Our target is the putative HNH nuclease YajD: MAYFKNPKHSDWFRIWQIKFYNSKPWRTLRNKIRTTKRMRCDMCGRLIHGKSIVDHIIEIDETNYQDESITLNEDNLQLLCLECHNTKTFQSKINLNLENRNINLF

We start from this 93-residue minibinder: SIRARYERAKAELIAILKELVEAARRESPEMERKMRALLAMVRALSGRQAMVLARIQAERGGFRRFMRRLLRRGSSPAGRAARRFYALLRRMQ

Co-folded model of the target and the binder:
Amino acid sequence: MAYFKNPKHSDWFRIWQIKFYNSKPWRTLRNKIRTTKRMRCDMCGRLIHGKSIVDHIIEIDETNYQDESITLNEDNLQLLCLECHNTKTFQSKINLNLENRNINLF
Amino acid sequence: SIRARYERAKAELIAILKELVEAARRESPEMERKMRALLAMVRALSGRQAMVLARIQAERGGFRRFMRRLLRRGSSPAGRAARRFYALLRRMQ
């Protein structure tokens, strides 16, 4: 599981991420997602025999980390096998200015 | 494919949001700015991300109030756009 967007993060955000991914609310939700998805990968559809990654569809960053609708929302979570997760991570290099967008619109 | 389904949903969402921007423009510059910002974000996101963002916004009070006003307009273009928005979210859950 990748809990960084990129290694360019400030030290405080890196520390926050470590605390978040070790937190009981996250661990509880992560386990719920694995059970609910019955260990099927949301990208390829195949049964995951090895490591599974509970992945944020909209990635957590310095602009949205305080928003639980991003961080702890089942609608923003998917279950990926390692192969699909690595494919998604490689393709996410395109800069569309998403890192600076504020989703508090309404 | 799953990806293709979500990209088609994103295209439909963009079409709906264009109608909602127009309805918002007739109400206020502030509502227009907010709806245009949502449209811009949706265009920049993958289909999967765009649907998640739309669902998050649909739960916000300002969005709900605006959409309720449009739904009261029955079969008007604005009313139809609002109904299409919620139908899309339901279909893609």
């Amino acid at each position: 599981m990748a809990y960084f967007k990129n290694p360019k993060h400030s030290d405080w955000f890196r520390i926050w991420q470590i605390k978040f991914y070790n937190s009981k609310p996250w661990r509880t939700l992560r386990n719920k997602i694995r059970t609910t998805k019955r260990m099927r990968c949301d990208m390829c559809g195949r049964l995951i025999h090895g490591k599974s990654i509970v992945d944020h569809i909209i990635e957590i960053d310095e602009t949205n980390y305080q928003d639980e609708s991003i961080t702890l929302n089942e609608d923003n979570l998917q279950l990926l096998c390692l192969e699909c997760h690595n494919t998604k991570t490689f393709q996410s290099k395109i800069n569309l200015n998403l890192e600076n967008r504020n989703i508090n619109l309404f | 494919s799953i990806r293709a389904r979500y990209e088609r949903a994103k295209a439909e969402l963009i079409a709906i949001l264009k109608e909602l921007v127009e309805a918002a423009r007739r109400e206020s510059p502030e509502m227009e700015r907010k709806m245009r910002a949502l449209l811009a974000m949706v265009r920049a996101l993958s289909g999967r991300q765009a649907m998640v963002l739309a669902r998050i916004q649909a739960e916000r009070g300002g969005f709900r109030r605006f959409m309720r006003r449009l739904l009261r307009r029955g079969s008007s273009p604005a009313g139809r756009a609002a109904r299409r928005f919620y139908a899309l979210l339901r279909r893609m859950q």

The site has two main parts. At the target's tail, Ile103, Leu105 and Phe106 meet mostly hydrophobic side chains from the binder's second, third and fourth helices. The third helix also lies across target Ile57, Ile58, Ser69, Asp75 and Asn76, and just beyond it binder Arg60 forms a salt bridge with target Asp67.

All the structures and outcomes here are predictions, with no experiment behind them. Each round makes substitutions in the best design so far, which we call the template.

## Round 1

We begin with Leu38→Val, Val52→Arg, Arg55→His and Gln57→Trp. In the binder, Leu38 and Gln57 hold the target's tail, Val52 sits among target Ile57, Ile58, Asp75 and Asn76, and Arg55 leans on that same aspartate.

The variant underperforms badly in silico, with no reliable bound arrangement. Crowding by arginine or tryptophan is plausible, but we cannot single out a cause.

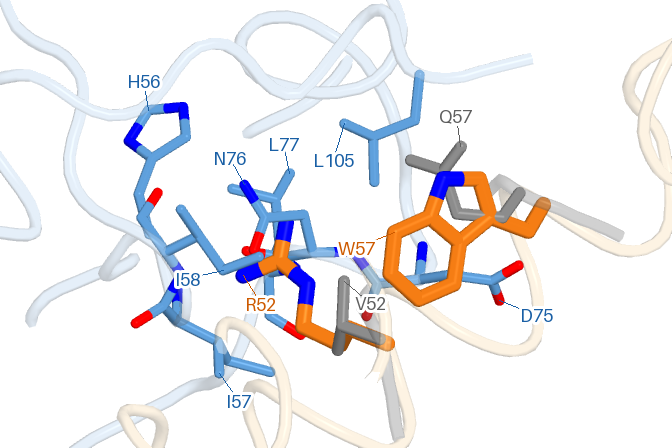
Val52→Arg and Gln57→Trp overlaid on the template's pose near target Ile57, Asp75 and Leu105, with old side chains gray, new ones orange and target residues blue. Each close-up shows one of several predicted models, with close polar atoms joined by dashes; a bond that most other predictions lack is treated as absent in the text.

## Round 2

Next is Ile2→Arg in the binder's first helix, where isoleucine only grazes target Asp42 and Met43.

Predicted affinity is higher, and this becomes the template. Arg2 hydrogen-bonds to the backbone of target Asp42, while binder Gln57 loses contact with target Phe106. The bond may contribute, or the benefit may come from removing a large hydrophobic group that has little to rest against.

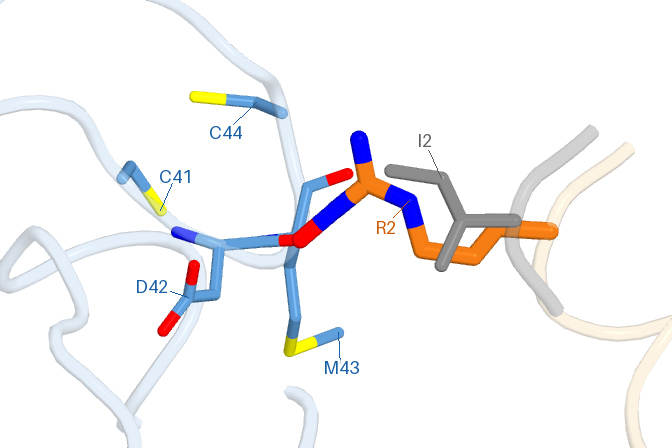
Ile2→Arg beside target Asp42 and Met43.

## Round 3

In the second helix, Met41→Phe replaces a side chain lying along target Arg101, Asn102, Ile103 and Leu105.

This is expected to hurt. Phenylalanine keeps those contacts and adds target Leu96, and binder Gln57 regains target Phe106, but binder Arg60 loses its hydrogen bond to the backbone of target Ile103. Perhaps the rigid ring nudges the tail out of place.

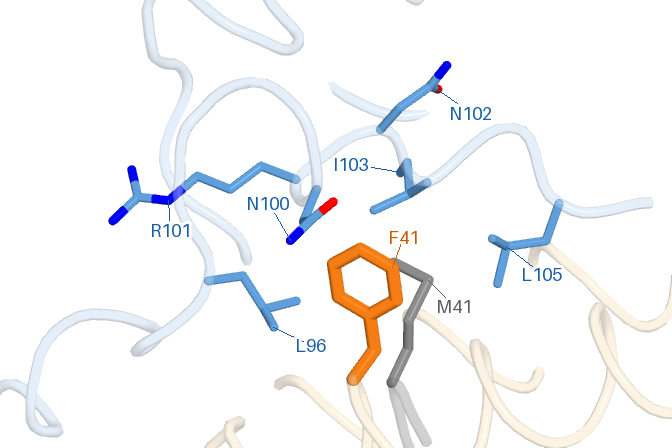
Met41→Phe among target Leu96, Arg101, Ile103 and Leu105.

## Round 4

Now we combine Met31→Trp, Arg48→Ile, Gln57→Leu and Phe63→Val. Binder Met31 and Phe63 touch target Phe106, Arg48 rests on target Ile57, and Gln57 hydrogen-bonds to the backbone of target Ile103.

We expect a far weaker binder, and no dependable complex emerges. Leucine cannot make glutamine's bond, and the pocket for Phe106 is probably reshaped, though these effects cannot be separated.

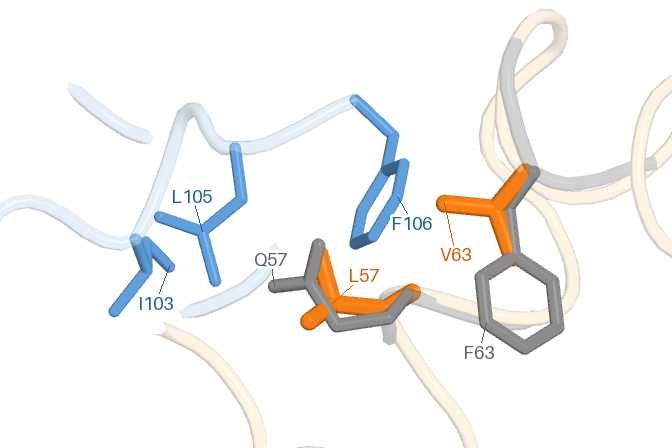
Gln57→Leu and Phe63→Val overlaid on the template's pose near target Ile103, Leu105 and Phe106.

## Round 5

Leu45→Met falls in the loop between the binder's second and third helices, where leucine just brushes target Asn95.

The variant outperforms the template in silico and replaces it. Yet methionine makes no lasting contact with the target, so the contacts leave this gain unexplained.

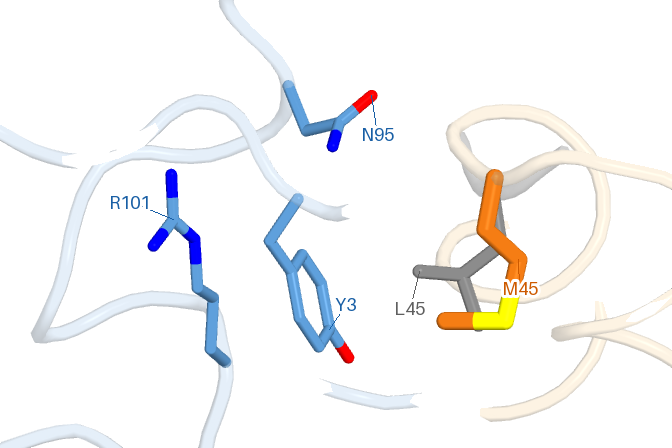
Leu45→Met with target Tyr3, Asn95 and Arg101.

## Round 6

With Val52→Thr, we return to the third-helix position nestled among target Ile57, Ile58, Asp75 and Asn76.

Predicted affinity is much lower, and the binder cannot be placed with confidence. Threonine has nearly valine's shape, with a hydroxyl replacing a methyl, so the likely cost is burying a polar group against the target's isoleucines.

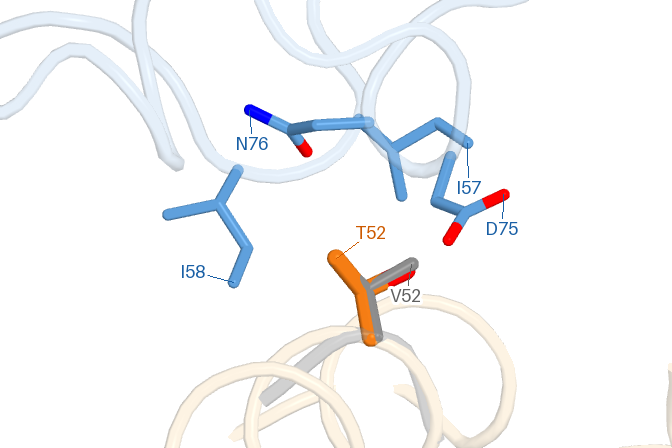
Val52→Thr overlaid on the template's pose among target Ile57, Ile58, Asp75 and Asn76.

## Round 7

This round brings Arg2→Val, Arg48→Asp, Val52→Ala and Arg55→Val. Binder Arg2 bonds to the backbone of target Asp42, Arg48 and Val52 share target Ile57, and Arg55 now only skims target Asp75.

Together they are predicted to impair binding severely, leaving no trustworthy pose. Alanine may underfill valine's space, and the shift toward negative charge may sit poorly near the target's aspartates.

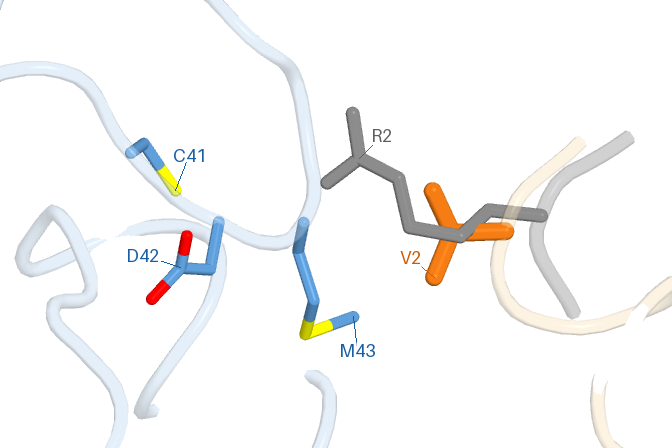
Arg2→Val overlaid on the template's pose beside target Cys41, Asp42 and Met43.

## Round 8

Consider Gln49→Arg in the third helix. Glutamine lies against target Ile57 and Ile58 and hydrogen-bonds to the backbone of Ile57.

This is expected to be a much weaker binder. Arginine preserves those contacts and even adds a salt bridge to target Glu59, but it comes close to target Lys88, and binder Met41 slips off target Asn102. Repulsion from the lysine may outweigh the new bridge.

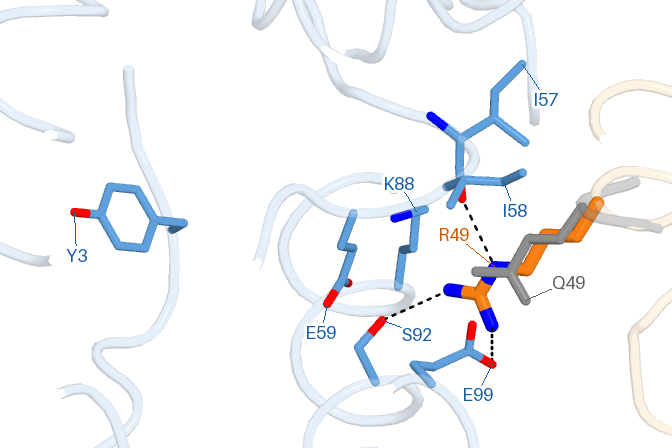
Gln49→Arg near target Ile57, Ile58, Glu59 and Lys88.

## Round 9

Here we have Leu38→Met, Met41→Arg, Val52→Leu and Leu53→Lys. Binder Leu38 meets target Leu105 and Phe106, Met41 and Leu53 both touch target Ile103, and Val52 covers target Ile57 and Ile58.

In silico, the combination underperforms by a wide margin and finds no convincing placement. Charges beside hydrophobic Ile103 could be responsible, as could extra bulk at binder position 52.

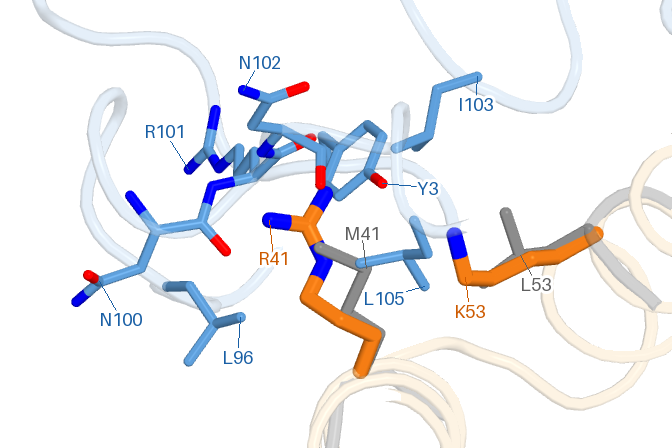
Met41→Arg and Leu53→Lys overlaid on the template's pose near target Arg101, Ile103 and Leu105.

## Round 10

Gln49→Tyr puts an aromatic ring where glutamine bonds to the backbone of target Ile57.

The substitution is expected to hurt greatly. We have no reliable complex to inspect, but a stiff ring probably cannot reproduce the amide's bonding geometry.

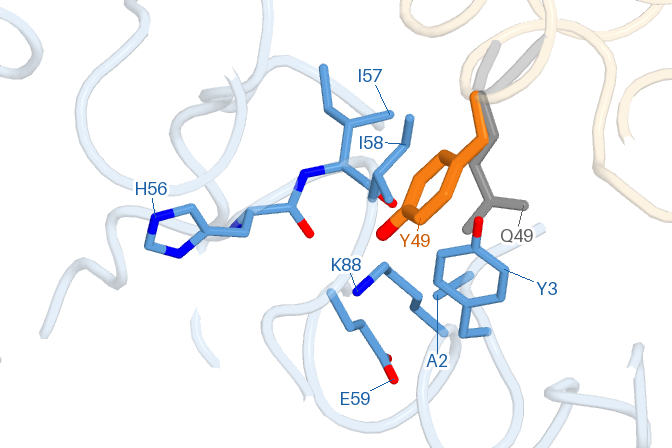
Gln49→Tyr overlaid on the template's pose near target Ile57, Ile58 and Glu59.

## Round 11

Met31→Ile changes a second-helix residue that rests against target Phe106.

Predicted affinity is about the same, and we keep methionine. Isoleucine scarcely reaches Phe106, and binder Leu38 loses its contact with that ring too, suggesting that this side of the pocket tolerates some loosening.

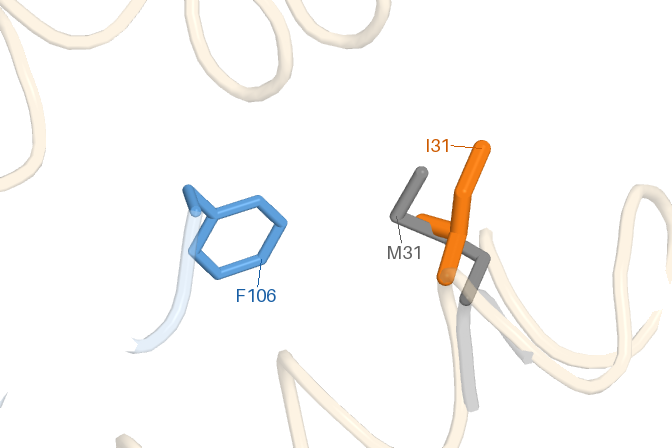
Met31→Ile beside target Phe106.

## Round 12

Met41→Gly removes the side chain that runs along target Arg101, Asn102, Ile103 and Leu105.

This is predicted to impair binding. Glycine has no stable contact with the target, and binder Met31 loses target Phe106, although binder Met45 picks up target Ile58. The tail probably loses support, and glycine may also loosen the helix.

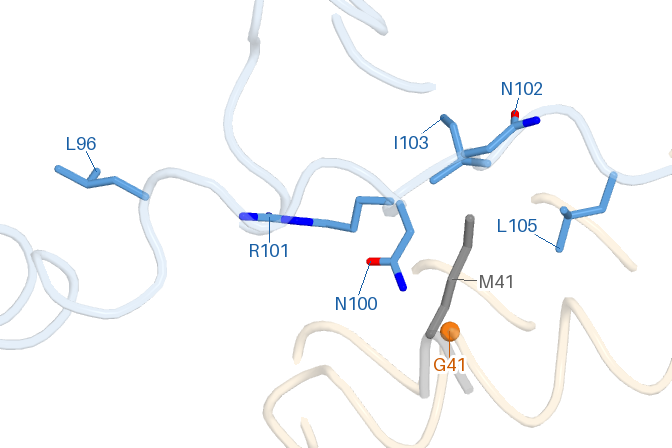
Met41→Gly facing target Arg101, Asn102, Ile103 and Leu105.

## Round 13

Back in the first helix, Arg2→Ala shortens the residue that hydrogen-bonds to the backbone of target Asp42.

The two designs perform about equally in silico, so arginine stays. Alanine makes no persistent contact, which suggests that the earlier gain here owes more to removing isoleucine than to the bond.

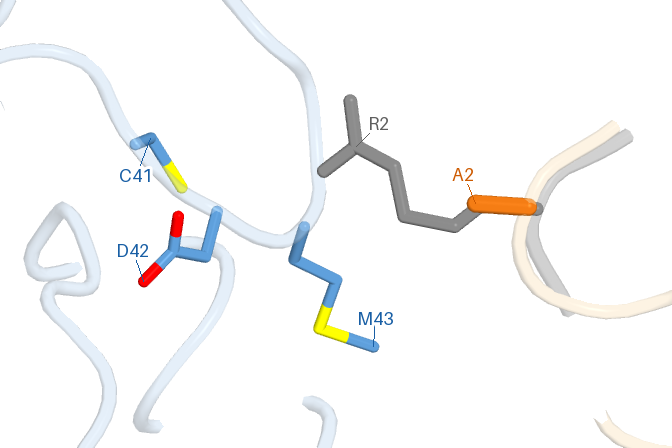
Arg2→Ala near target Cys41, Asp42 and Met43.

## Round 14

Now take Arg26→Pro, Met41→Gln, Glu59→Lys and Tyr86→Pro. Of the original residues, only Met41 steadily touches the target, along its tail. The others sit in the binder's first, third and fifth helices.

The set is predicted to improve binding, and all four enter the template. Gln41 hydrogen-bonds to the backbone of target Asn100 and Asn102 while still touching Ile103. Lys59 forms a salt bridge with target Asp75, binder Ala37 gains target Leu105, and neither proline engages the target. The new polar pairings are plausible reasons, but no substitution can take the credit alone.

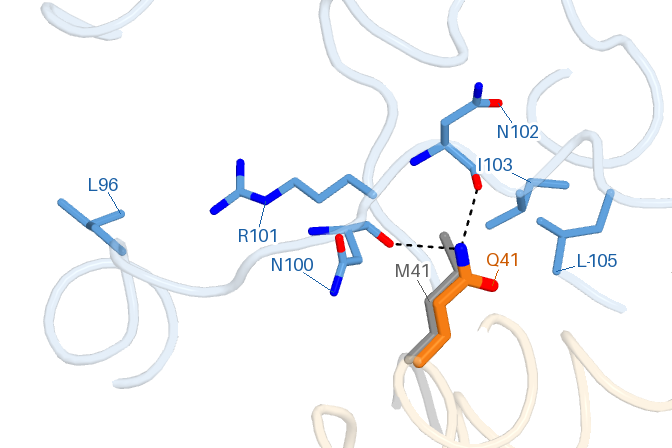
Met41→Gln alongside target Asn100, Asn102 and Ile103.

## Round 15

Gln49→Trp revisits the glutamine that touches target Ile58 and bonds to the backbone of Ile57.

Predicted affinity is far lower, with no credible bound structure. As with arginine and tyrosine, a larger side chain seems poorly suited to this spot.

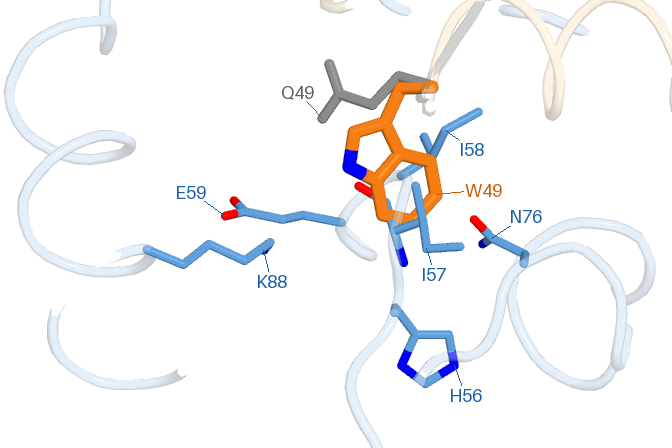
Gln49→Trp overlaid on the template's pose near target Ile57, Ile58 and Lys88.

## Round 16

Arg2→Asn places a short amide where arginine reaches the backbone of target Asp42.

Expected binding is essentially unchanged, and the template stands. Asparagine only brushes Asp42, and binder Gln41 loses its packing against target Ile103. Again, arginine's bond looks dispensable.

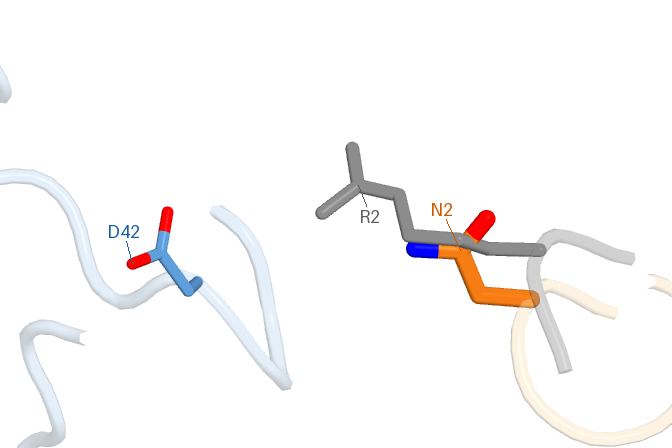
Arg2→Asn beside target Asp42.

## Round 17

Arg48→Trp alters a third-helix residue that lies on target Ile57 and hydrogen-bonds to target Gln78.

The variant underperforms in silico, so we retain arginine. Tryptophan keeps the Ile57 contact but gives up the bond, suggesting that a flexible chain with a polar tip fits better here.

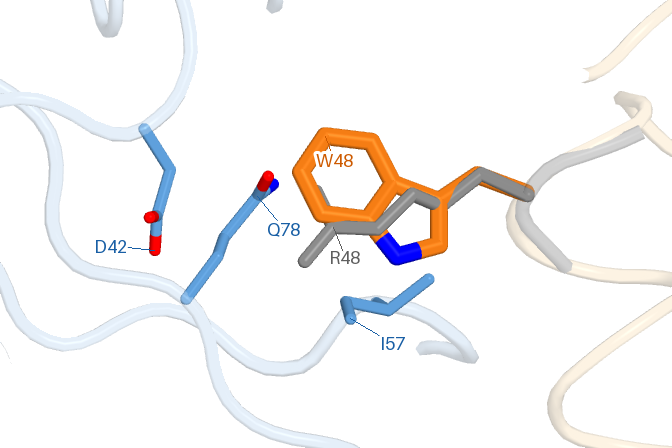
Arg48→Trp near target Asp42, Ile57 and Gln78.

## What the target asks for

The best design is the template from round 14. It carries Ile2→Arg, Arg26→Pro, Met41→Gln, Leu45→Met, Glu59→Lys and Tyr86→Pro, has a confidently modelled interface, and is expected to be a far stronger binder than our starting point.

Here is its sequence: SRRARYERAKAELIAILKELVEAARPESPEMERKMRALLAQVRAMSGRQAMVLARIQAKRGGFRRFMRRLLRRGSSPAGRAARRFPALLRRMQ

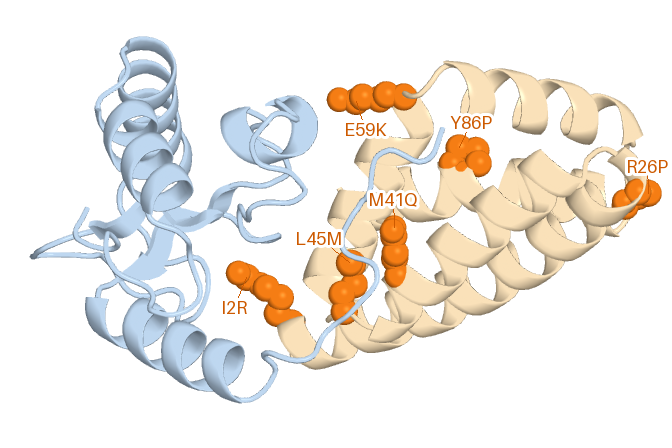
The final complex, with the target pale blue, the binder pale orange and side chains that differ from the start as orange spheres.

So what do the predictions favor? The clearest preferences lie opposite target Ile57 and Ile58. Keep binder Gln49 for its backbone hydrogen bond, avoiding arginine and large aromatics, and keep the small, nonpolar Val52, where even threonine is very costly. Nearby, binder Arg48 is preferred to tryptophan.

At the target's tail, the favored design surrounds Ile103, Leu105 and Phe106 with hydrophobic binder residues: Met31, Met35, Leu38, Leu53 and Phe63. Binder Gln57 and Arg60 add hydrogen bonds. Position 41 appears to suit a flexible, medium-sized side chain, methionine or glutamine, over phenylalanine or glycine. Binder Lys59 and Arg60 pair with target Asp75 and Asp67, though the support for Lys59, like that for Gln41, comes only from a combined change.

Binder position 2 is more forgiving, with arginine, alanine and asparagine performing alike. And extra contacts are no guarantee: the predictions favor preserving the fit at the core, and caution against bulk or a nearby like charge even when it comes with a new interaction.